# Tuning a minibinder against a GRAM domain

The target is a GRAM domain-containing protein from Bacillaceae: MIEKKGMVRVSFTELNKETVLINKVNANLFRGMEAVGGKLTITNQRLIFTSHSLNIQAGTTDIPMSEIATVRKRNTMGLIPNGMSVILKNGTEHKFVVWKRDMLIKTILDNMGS

The starting design is an 82-residue minibinder: DDEEIAREFRRFKRETKRDMKKLNKAFRKFLKSGGKSKAARRRSIRLMTKISGTKLDYAGKIPAEKEKNKLYRAMGKIADKL

Co-folded model of the target and the binder:
């Protein structure tokens, strides 16, 4: 039985509860050779990047797990071992710089089938 | 608030400026060696990693996008020659 969607809070999305796995870690998101600083949150359903807290609405990037083709390590500028690339099924590449990239990559890979 | 953001921005600029000076010195030593000094190359990469880490620590604290662009362009030019 499908719970009522949006009428009393019960919907298919709410039956598949979103759980925060990594909460608001520091990240830089590259746009070409430019980087935007912010916070990265990973849930079982998506990646959420929010740039500088004073402009939360303008800087949010939302990447559903279902849109991700793969995630892999990336050396920033070819040399610095602190990057990870989130490559979408449509070919878009989001280039992140993060602490503890191996853990974040594993977290994403473990949840991409959601 | 605005004053806290300004203090964080000044701290970020001071830290990255000092490390960029060290990076330029290490890179100059690498160039003087004809690109042969492995120690100077390793120190240059270590300093670029440190500067990238400083940017990461300040992610979400300051909006400093223009300064970040200048910093990454400068490091990118060095990286191309390492």
């Amino acid at each position: 039985m499908i719970e009522k969607k949006g009428m009393v809070r019960v919907s298919f999305t709410e039956l598949n509860k979103e759980t925060v796995l990594i909460n608001k870690v520091n990240a830089n998101l590259f746009r070409g050779m430019e980087a935007v600083g912010g916070k990265l949150t990973i849930t079982n359903q998506r990646l959420i990047f929010t740039s500088h807290s004073l402009n939360i609405q303008a800087g949010t990037t939302d990447i559903p797990m279902s849109e991700i083709a793969t995630v892999r390590k990336r050396n920033t500028m070819g040399l610095i071992p602190n990057g990870m690339s989130v490559i979408l099924k449509n070919g878009t590449e989001h280039k992140f710089v993060v602490w503890k990239r191996d853990m974040l990559i594993k977290t994403i890979l473990d949840n991409m089938g959601s | 608030d605005d004053e806290e953001i300004a203090r964080e921005f000044r701290r970020f600029k001071r830290e990255t400026k000092r490390d960029m000076k060290k990076l330029n010195k290490a890179f100059r030593k690498f160039l003087k060696s004809g690109g042969k000094s492995k120690a100077a190359r390793r120190r240059s990469i270590r300093l670029m990693t440190k500067i990238s880490g400083t940017k990461l620590d300040y992610a979400g604290k300051i909006p400093a996008e223009k300064e970040k662009n200048k910093l990454y362009r400068a490091m990118g030019k060095i990286a191309d020659k390492l």

The binder's second and third helices cover target strands bearing Asn26, Phe30 and Gly37, along with greasy loop residues such as Met77, Leu79, Ile80 and Trp99. All structures and binding outcomes here are computed, not measured. Each variant makes replacements in the incumbent, the best binder so far.

## 1. Leu56Lys + Tyr72Ser

Leu56 nestles against target Asn26, Ala27, Val97, Val98 and Trp99, and Tyr72 against target Phe30, Ala35 and Met77. Should we expect improvement from replacing both?

No, expect a steep decline. No reliable pose emerges, plausibly because charged and small polar side chains suit these largely nonpolar patches poorly.

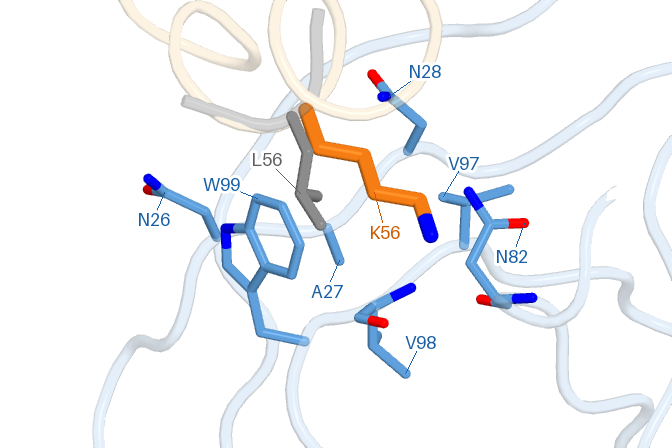
Leu56Lys on the earlier pose, with the old side chain gray, the new orange, and target residues including Asn26 and Trp99 blue. Dashes in these pictures mark polar contacts in a single prediction; the text counts only contacts that most of the models share.

## 2. Ala59Gly + Ile62Pro

Ala59 rests on target Asn26 and Gly37, while loop residue Ile62 grazes target His52. Does this variant enhance binding?

No, predicted binding falls sharply. Neither new residue holds a contact, and neighboring packing is lost, although Lys68 gains a hydrogen bond to target Asn28. Glycine and proline may distort the end of helix 2.

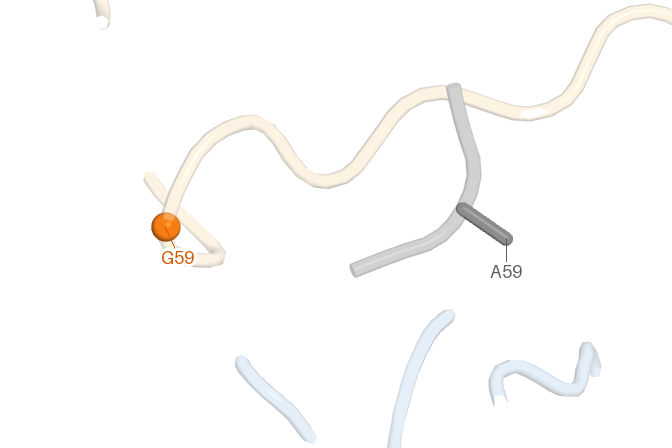
Ala59Gly, with the old binder laid onto the new pose.

## 3. Ala59Ser + Lys68Ala

Ala59 sits against target Asn26 and Gly37, and Lys68 brushes the latter. Do these replacements reduce affinity?

Yes, predicted affinity drops greatly. With no dependable pose, contacts cannot explain why.

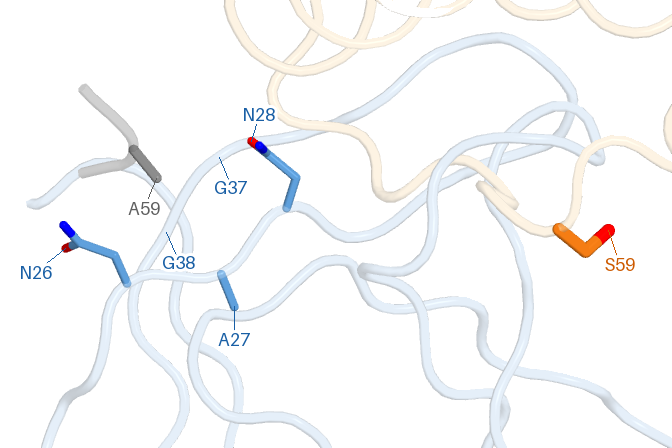
Ala59Ser on the earlier pose, beside target Asn26, Asn28 and Gly37.

## 4. Leu56Tyr + Lys61Ser

Leu56 occupies the patch beside target Trp99, while Lys61 skims target His52. Should this pair improve the binder?

No, expect a large decline. The pose shifts, neither new residue keeps a contact, and Asp57 loses its hydrogen bonds to target Asn26 and Trp99. Tyrosine may be too bulky here.

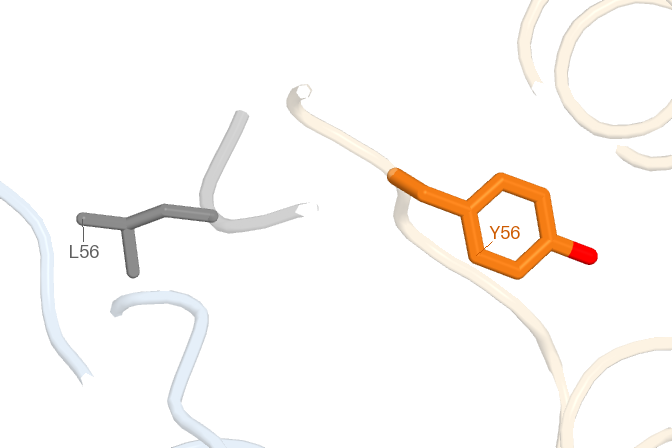
Leu56Tyr, with the old binder laid onto the new pose.

## 5. Lys55Ile + Gly76Trp

Lys55 lightly touches target Asn28 and Ala35, and Gly76, in helix 3, hardly reaches target Met77. Does this variant enhance binding?

Yes, predicted binding improves, making it the incumbent. Trp76 lies against target Met33 and Met77, while Ile55 only grazes target Asn28, to which Tyr72 now hydrogen-bonds. A broad ring covering two methionines is a likely contributor, though neither replacement is tested alone.

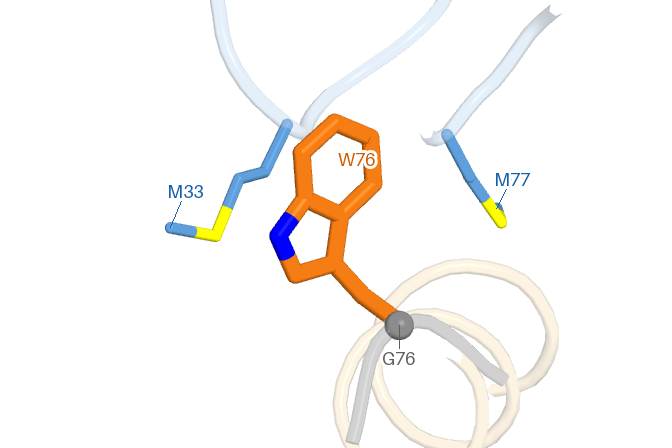
Gly76Trp beside target Met33 and Met77.

## 6. Phe9Leu + Ala59Ser

Phe9, in helix 1, has no lasting target contact, while Ala59 meets target Asn26 and Gly37. Does replacing them reduce affinity?

No, predicted affinity rises, and both replacements carry forward. Leu9 stays off the interface. Ser59 still touches target Gly37 and hydrogen-bonds to target Asn28, suggesting that a small hydroxyl fits here, although it fares badly in variant 3's different context.

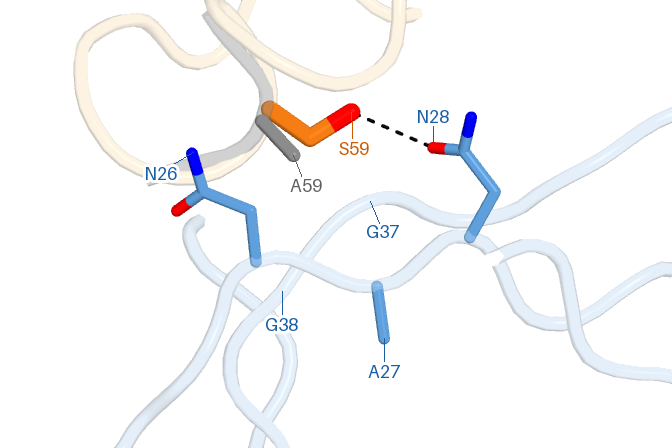
Ala59Ser beside target Asn26, Asn28 and Gly37.

## 7. Glu65Leu + Met75Trp

Glu65 hydrogen-bonds to the backbone of target Gly37, and Met75 leans on target Met77. Should we expect a better binder?

No, expect a much poorer one. Trp75 reaches target Met77 and Ile80, but Leu65 makes no steady contact and Asp57 loses its backbone bond to target Asn26. Extra packing may not repay the lost polar contacts.

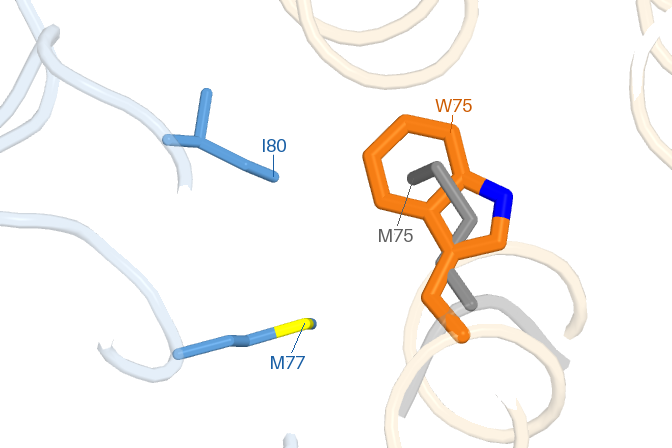
Met75Trp beside target Met77 and Ile80.

## 8. Lys68Gln + Leu82Glu

Lys68 grazes target Gly37, and the terminal Leu82 rests on target Leu79. Does this variant strengthen binding?

No, predicted binding is about unchanged, so the incumbent stays. Gln68 has no steady partner and Glu82 only brushes target Leu79, suggesting neither original contact is essential.

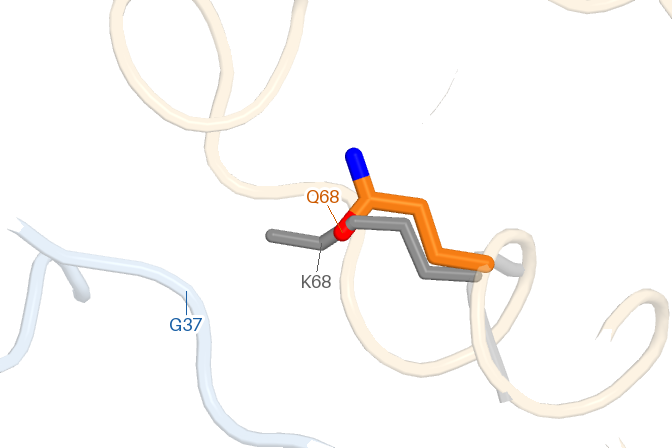
Lys68Gln beside target Gly37.

## 9. Glu65Arg + Tyr72Ala

Glu65 bonds to target Gly37, while Tyr72 bonds to target Asn28 and covers the Phe30 patch. Do these replacements reduce affinity?

Yes, computed affinity falls steeply. Arg65 forms a salt bridge with target Glu34, but Ala72 scarcely reaches target Met33 and Met77. Backbone hydrogen bonds involving target Asn26 and Ala35 also vanish, suggesting that the whole interface loosens.

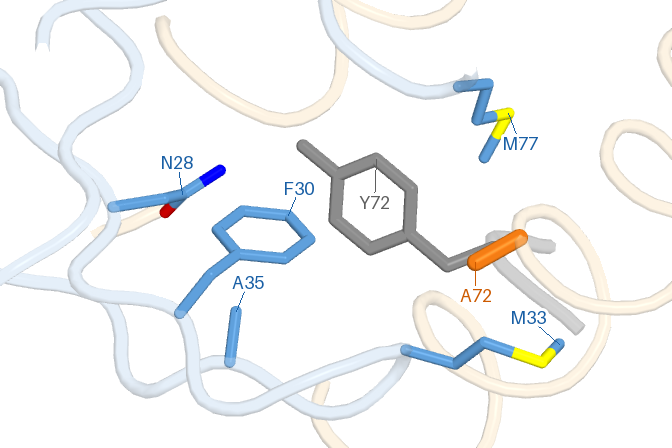
Tyr72Ala beside target Asn28, Phe30 and Met77.

## 10. Ile45Glu + Tyr72Phe

Ile45 skims target Leu79, and Tyr72 hydrogen-bonds to target Asn28. Should we expect these replacements to help?

No, expect a decline. Phe72 keeps the ring's packing but loses the hydrogen bond, while Glu45 puts a charge beside the greasy target Leu79. Either could be responsible.

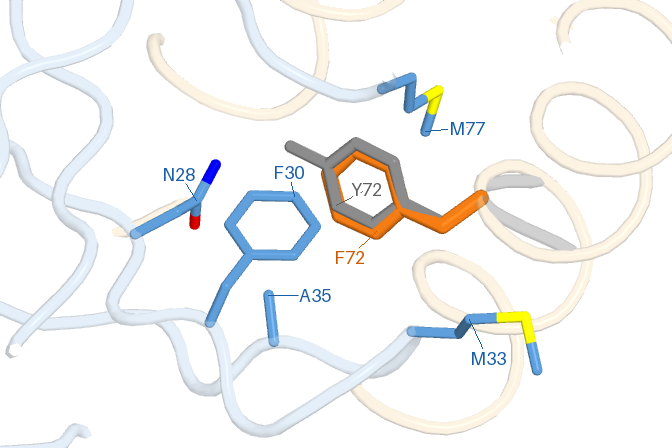
Tyr72Phe beside target Asn28, Phe30 and Ala35.

## 11. Met48Gln + Leu82Gly

Met48 presses on target Ile80, and Leu82 on target Leu79. Does this variant enhance binding?

No, modelled binding is far weaker. Gln48 still meets target Ile80, but Gly82 loses contact. Since position 82 tolerates glutamate, the cost may come from a polar amide against a hydrophobic loop, or from removing the terminal side chain entirely.

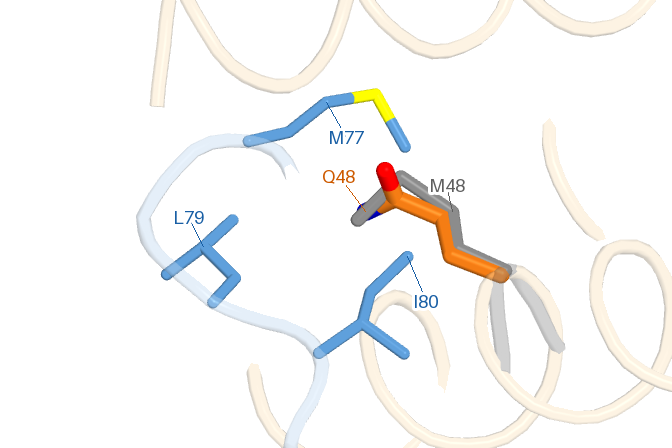
Met48Gln beside target Met77, Leu79 and Ile80.

## 12. Arg41Ser + Tyr72Val

Arg41 brushes target Leu79, while Tyr72 engages target Asn28, Phe30, Ala35 and Met77. Does this pair reduce affinity?

No, predicted affinity holds about level, and the incumbent stays. Ser41 loses contact and Val72 retains only target Met77. The ring appears dispensable here, perhaps because valine supplies nonpolar bulk that alanine and serine lack.

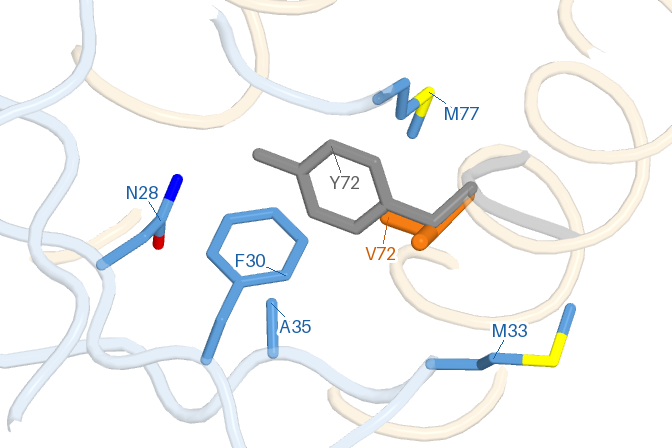
Tyr72Val beside target Phe30, Ala35 and Met77.

## 13. Asn69Gly + Trp76Gln

Asn69 touches target Glu34 and bonds to the backbone of target Ala35. Trp76 covers target Met33 and Met77, bonding to the former's backbone. Should we expect improvement?

No, expect a decline. Gly69 loses contact, Gln76 keeps only target Met77, and Arg73's salt bridge to target Glu34 disappears. Helix 3 probably loses some of its grip.

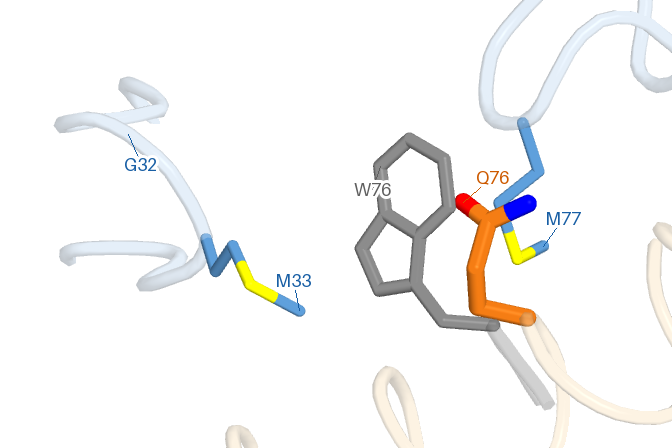
Trp76Gln beside target Gly32, Met33 and Met77.

## 14. Ser59Ala + Asn69Gln

Ser59 hydrogen-bonds to target Asn28, and Asn69 to target Ala35. Does this variant enhance binding?

No, predicted binding weakens. Gln69 preserves asparagine's contacts, but Ala59 cannot make serine's hydrogen bond, and Glu65 loses its bond to target Gly37. That points toward a useful hydroxyl, without isolating it.

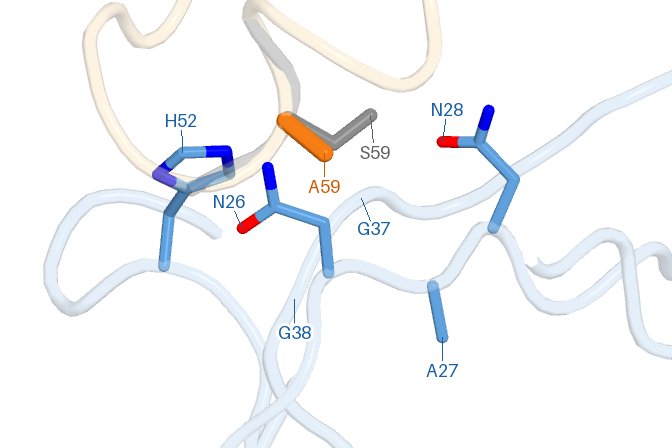
Ser59Ala beside target Asn28, Gly37 and His52.

## 15. Lys61Glu + Ala79Val

Lys61 grazes target His52, and Ala79 just reaches target Met77 and Leu79. Do these replacements lower affinity?

No, computed affinity hardly moves, and neither is kept. Glu61 forms a salt bridge with target Lys39, and Val79 settles against target Met77 and Leu79. Losing Tyr72's bond to target Asn28 may offset these gains.

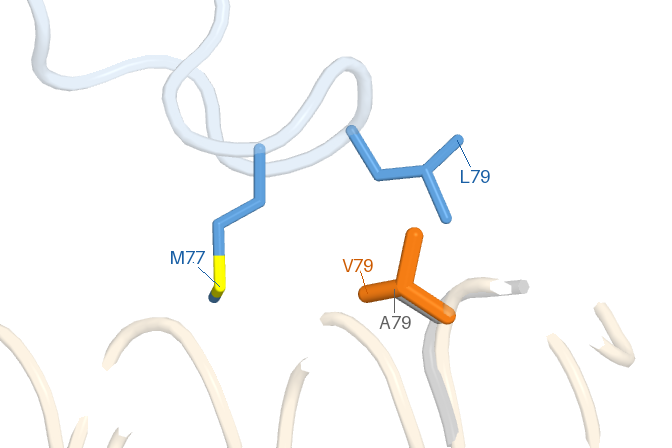
Ala79Val beside target Met77 and Leu79.

## 16. Pro63Ile + Arg73Lys

Loop residue Pro63 skims target His52, while Arg73 pairs with target Glu34. Should the binder improve?

No, expect no meaningful change, so the incumbent remains. Neither new residue holds a contact, but Ser59 gains a backbone bond to target Gly38 and Ile62 meets target His52, possibly compensating.

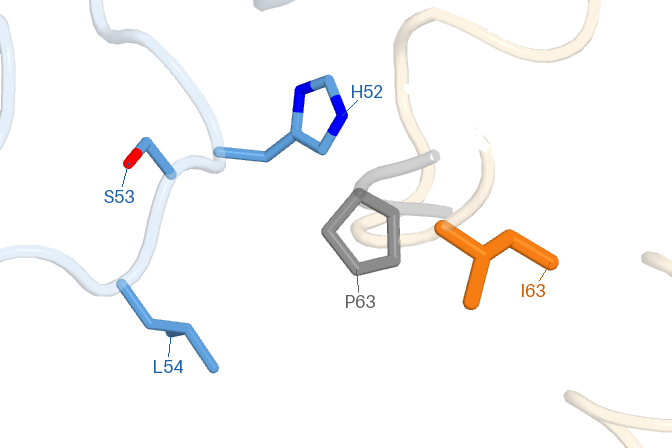
Pro63Ile beside target His52, Ser53 and Leu54.

## 17. Ile45Leu + Ile55Leu

In helix 2, Ile45 brushes target Leu79 and Ile55 brushes target Asn28. Does this variant enhance binding?

No, predicted binding declines. Leu45 sits more firmly on target Leu79 and Leu55 still grazes target Asn28, so the contacts do not explain the loss.

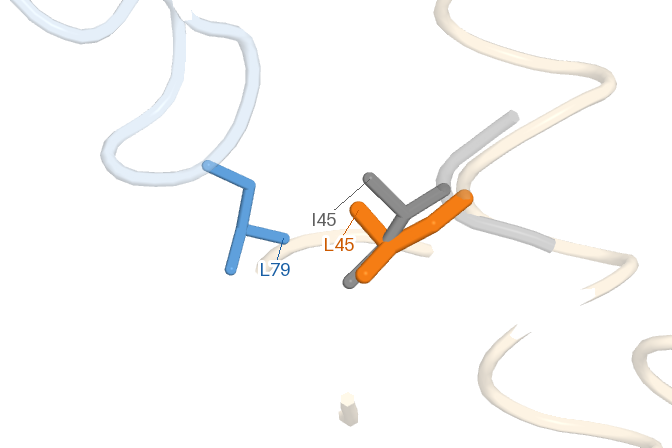
Ile45Leu beside target Leu79.

## 18. Glu65Asp + Lys68Ala

Glu65 bonds to the backbone of target Gly37, which Lys68 lightly touches. Does shortening both reduce affinity?

No, predicted affinity rises, and this variant becomes the incumbent. Asp65 keeps the bond and adds packing against target Val36, while Ala68 has no steady contact. The shorter acid may fit this strand more snugly.

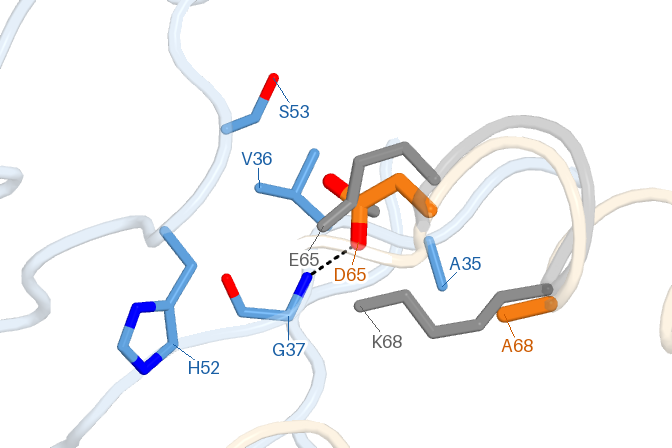
Glu65Asp + Lys68Ala beside target Ala35, Val36 and Gly37.

## What the target wants

The best design overall is variant 18: DDEEIARELRRFKRETKRDMKKLNKAFRKFLKSGGKSKAARRRSIRLMTKISGTILDYSGKIPADKEANKLYRAMWKIADKL

It carries Phe9Leu + Lys55Ile + Ala59Ser + Glu65Asp + Lys68Ala + Gly76Trp and is predicted to bind far better than the start, with a confidently modelled interface. It includes both replacements from variant 3, so their effect appears to depend on the surrounding sequence.

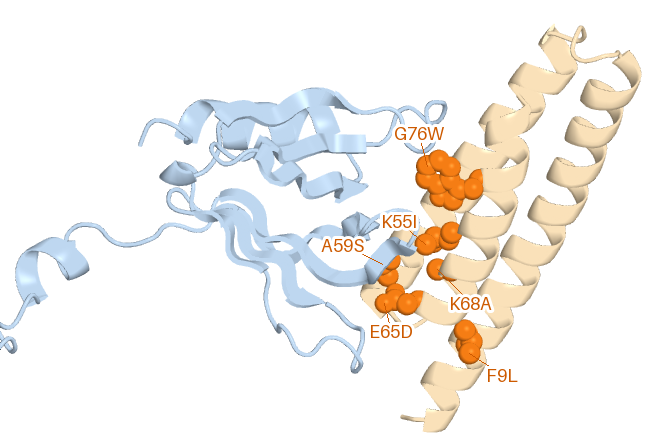
The final complex, with the target pale blue, the binder pale orange and side chains that differ from the start as orange spheres.

On the binder's helix 2, the predictions favor leucine at 56 against target Val97, Val98 and Trp99, flanked by hydrogen bonds from Ser52 and Asp57. They also favor nonpolar residues at 45 and 48 facing target Leu79 and Ile80, and serine at 59 for target Asn28.

On helix 3, they favor short polar side chains, Asp65 and Asn69, that bond to the target's backbone, and tryptophan at 76 over the target's methionines. Tyrosine at 72 offers both packing and a hydrogen bond, though valine is tolerated.

Because replacements come in pairs, the warnings are tentative. The predictions disfavor charge or extra bulk at 56, glycine or proline at 59 and 62 respectively, loss of the acid at 65, and tiny side chains at 72. A new salt bridge or extra packing is no guarantee of a predicted gain, especially when existing hydrogen bonds are lost.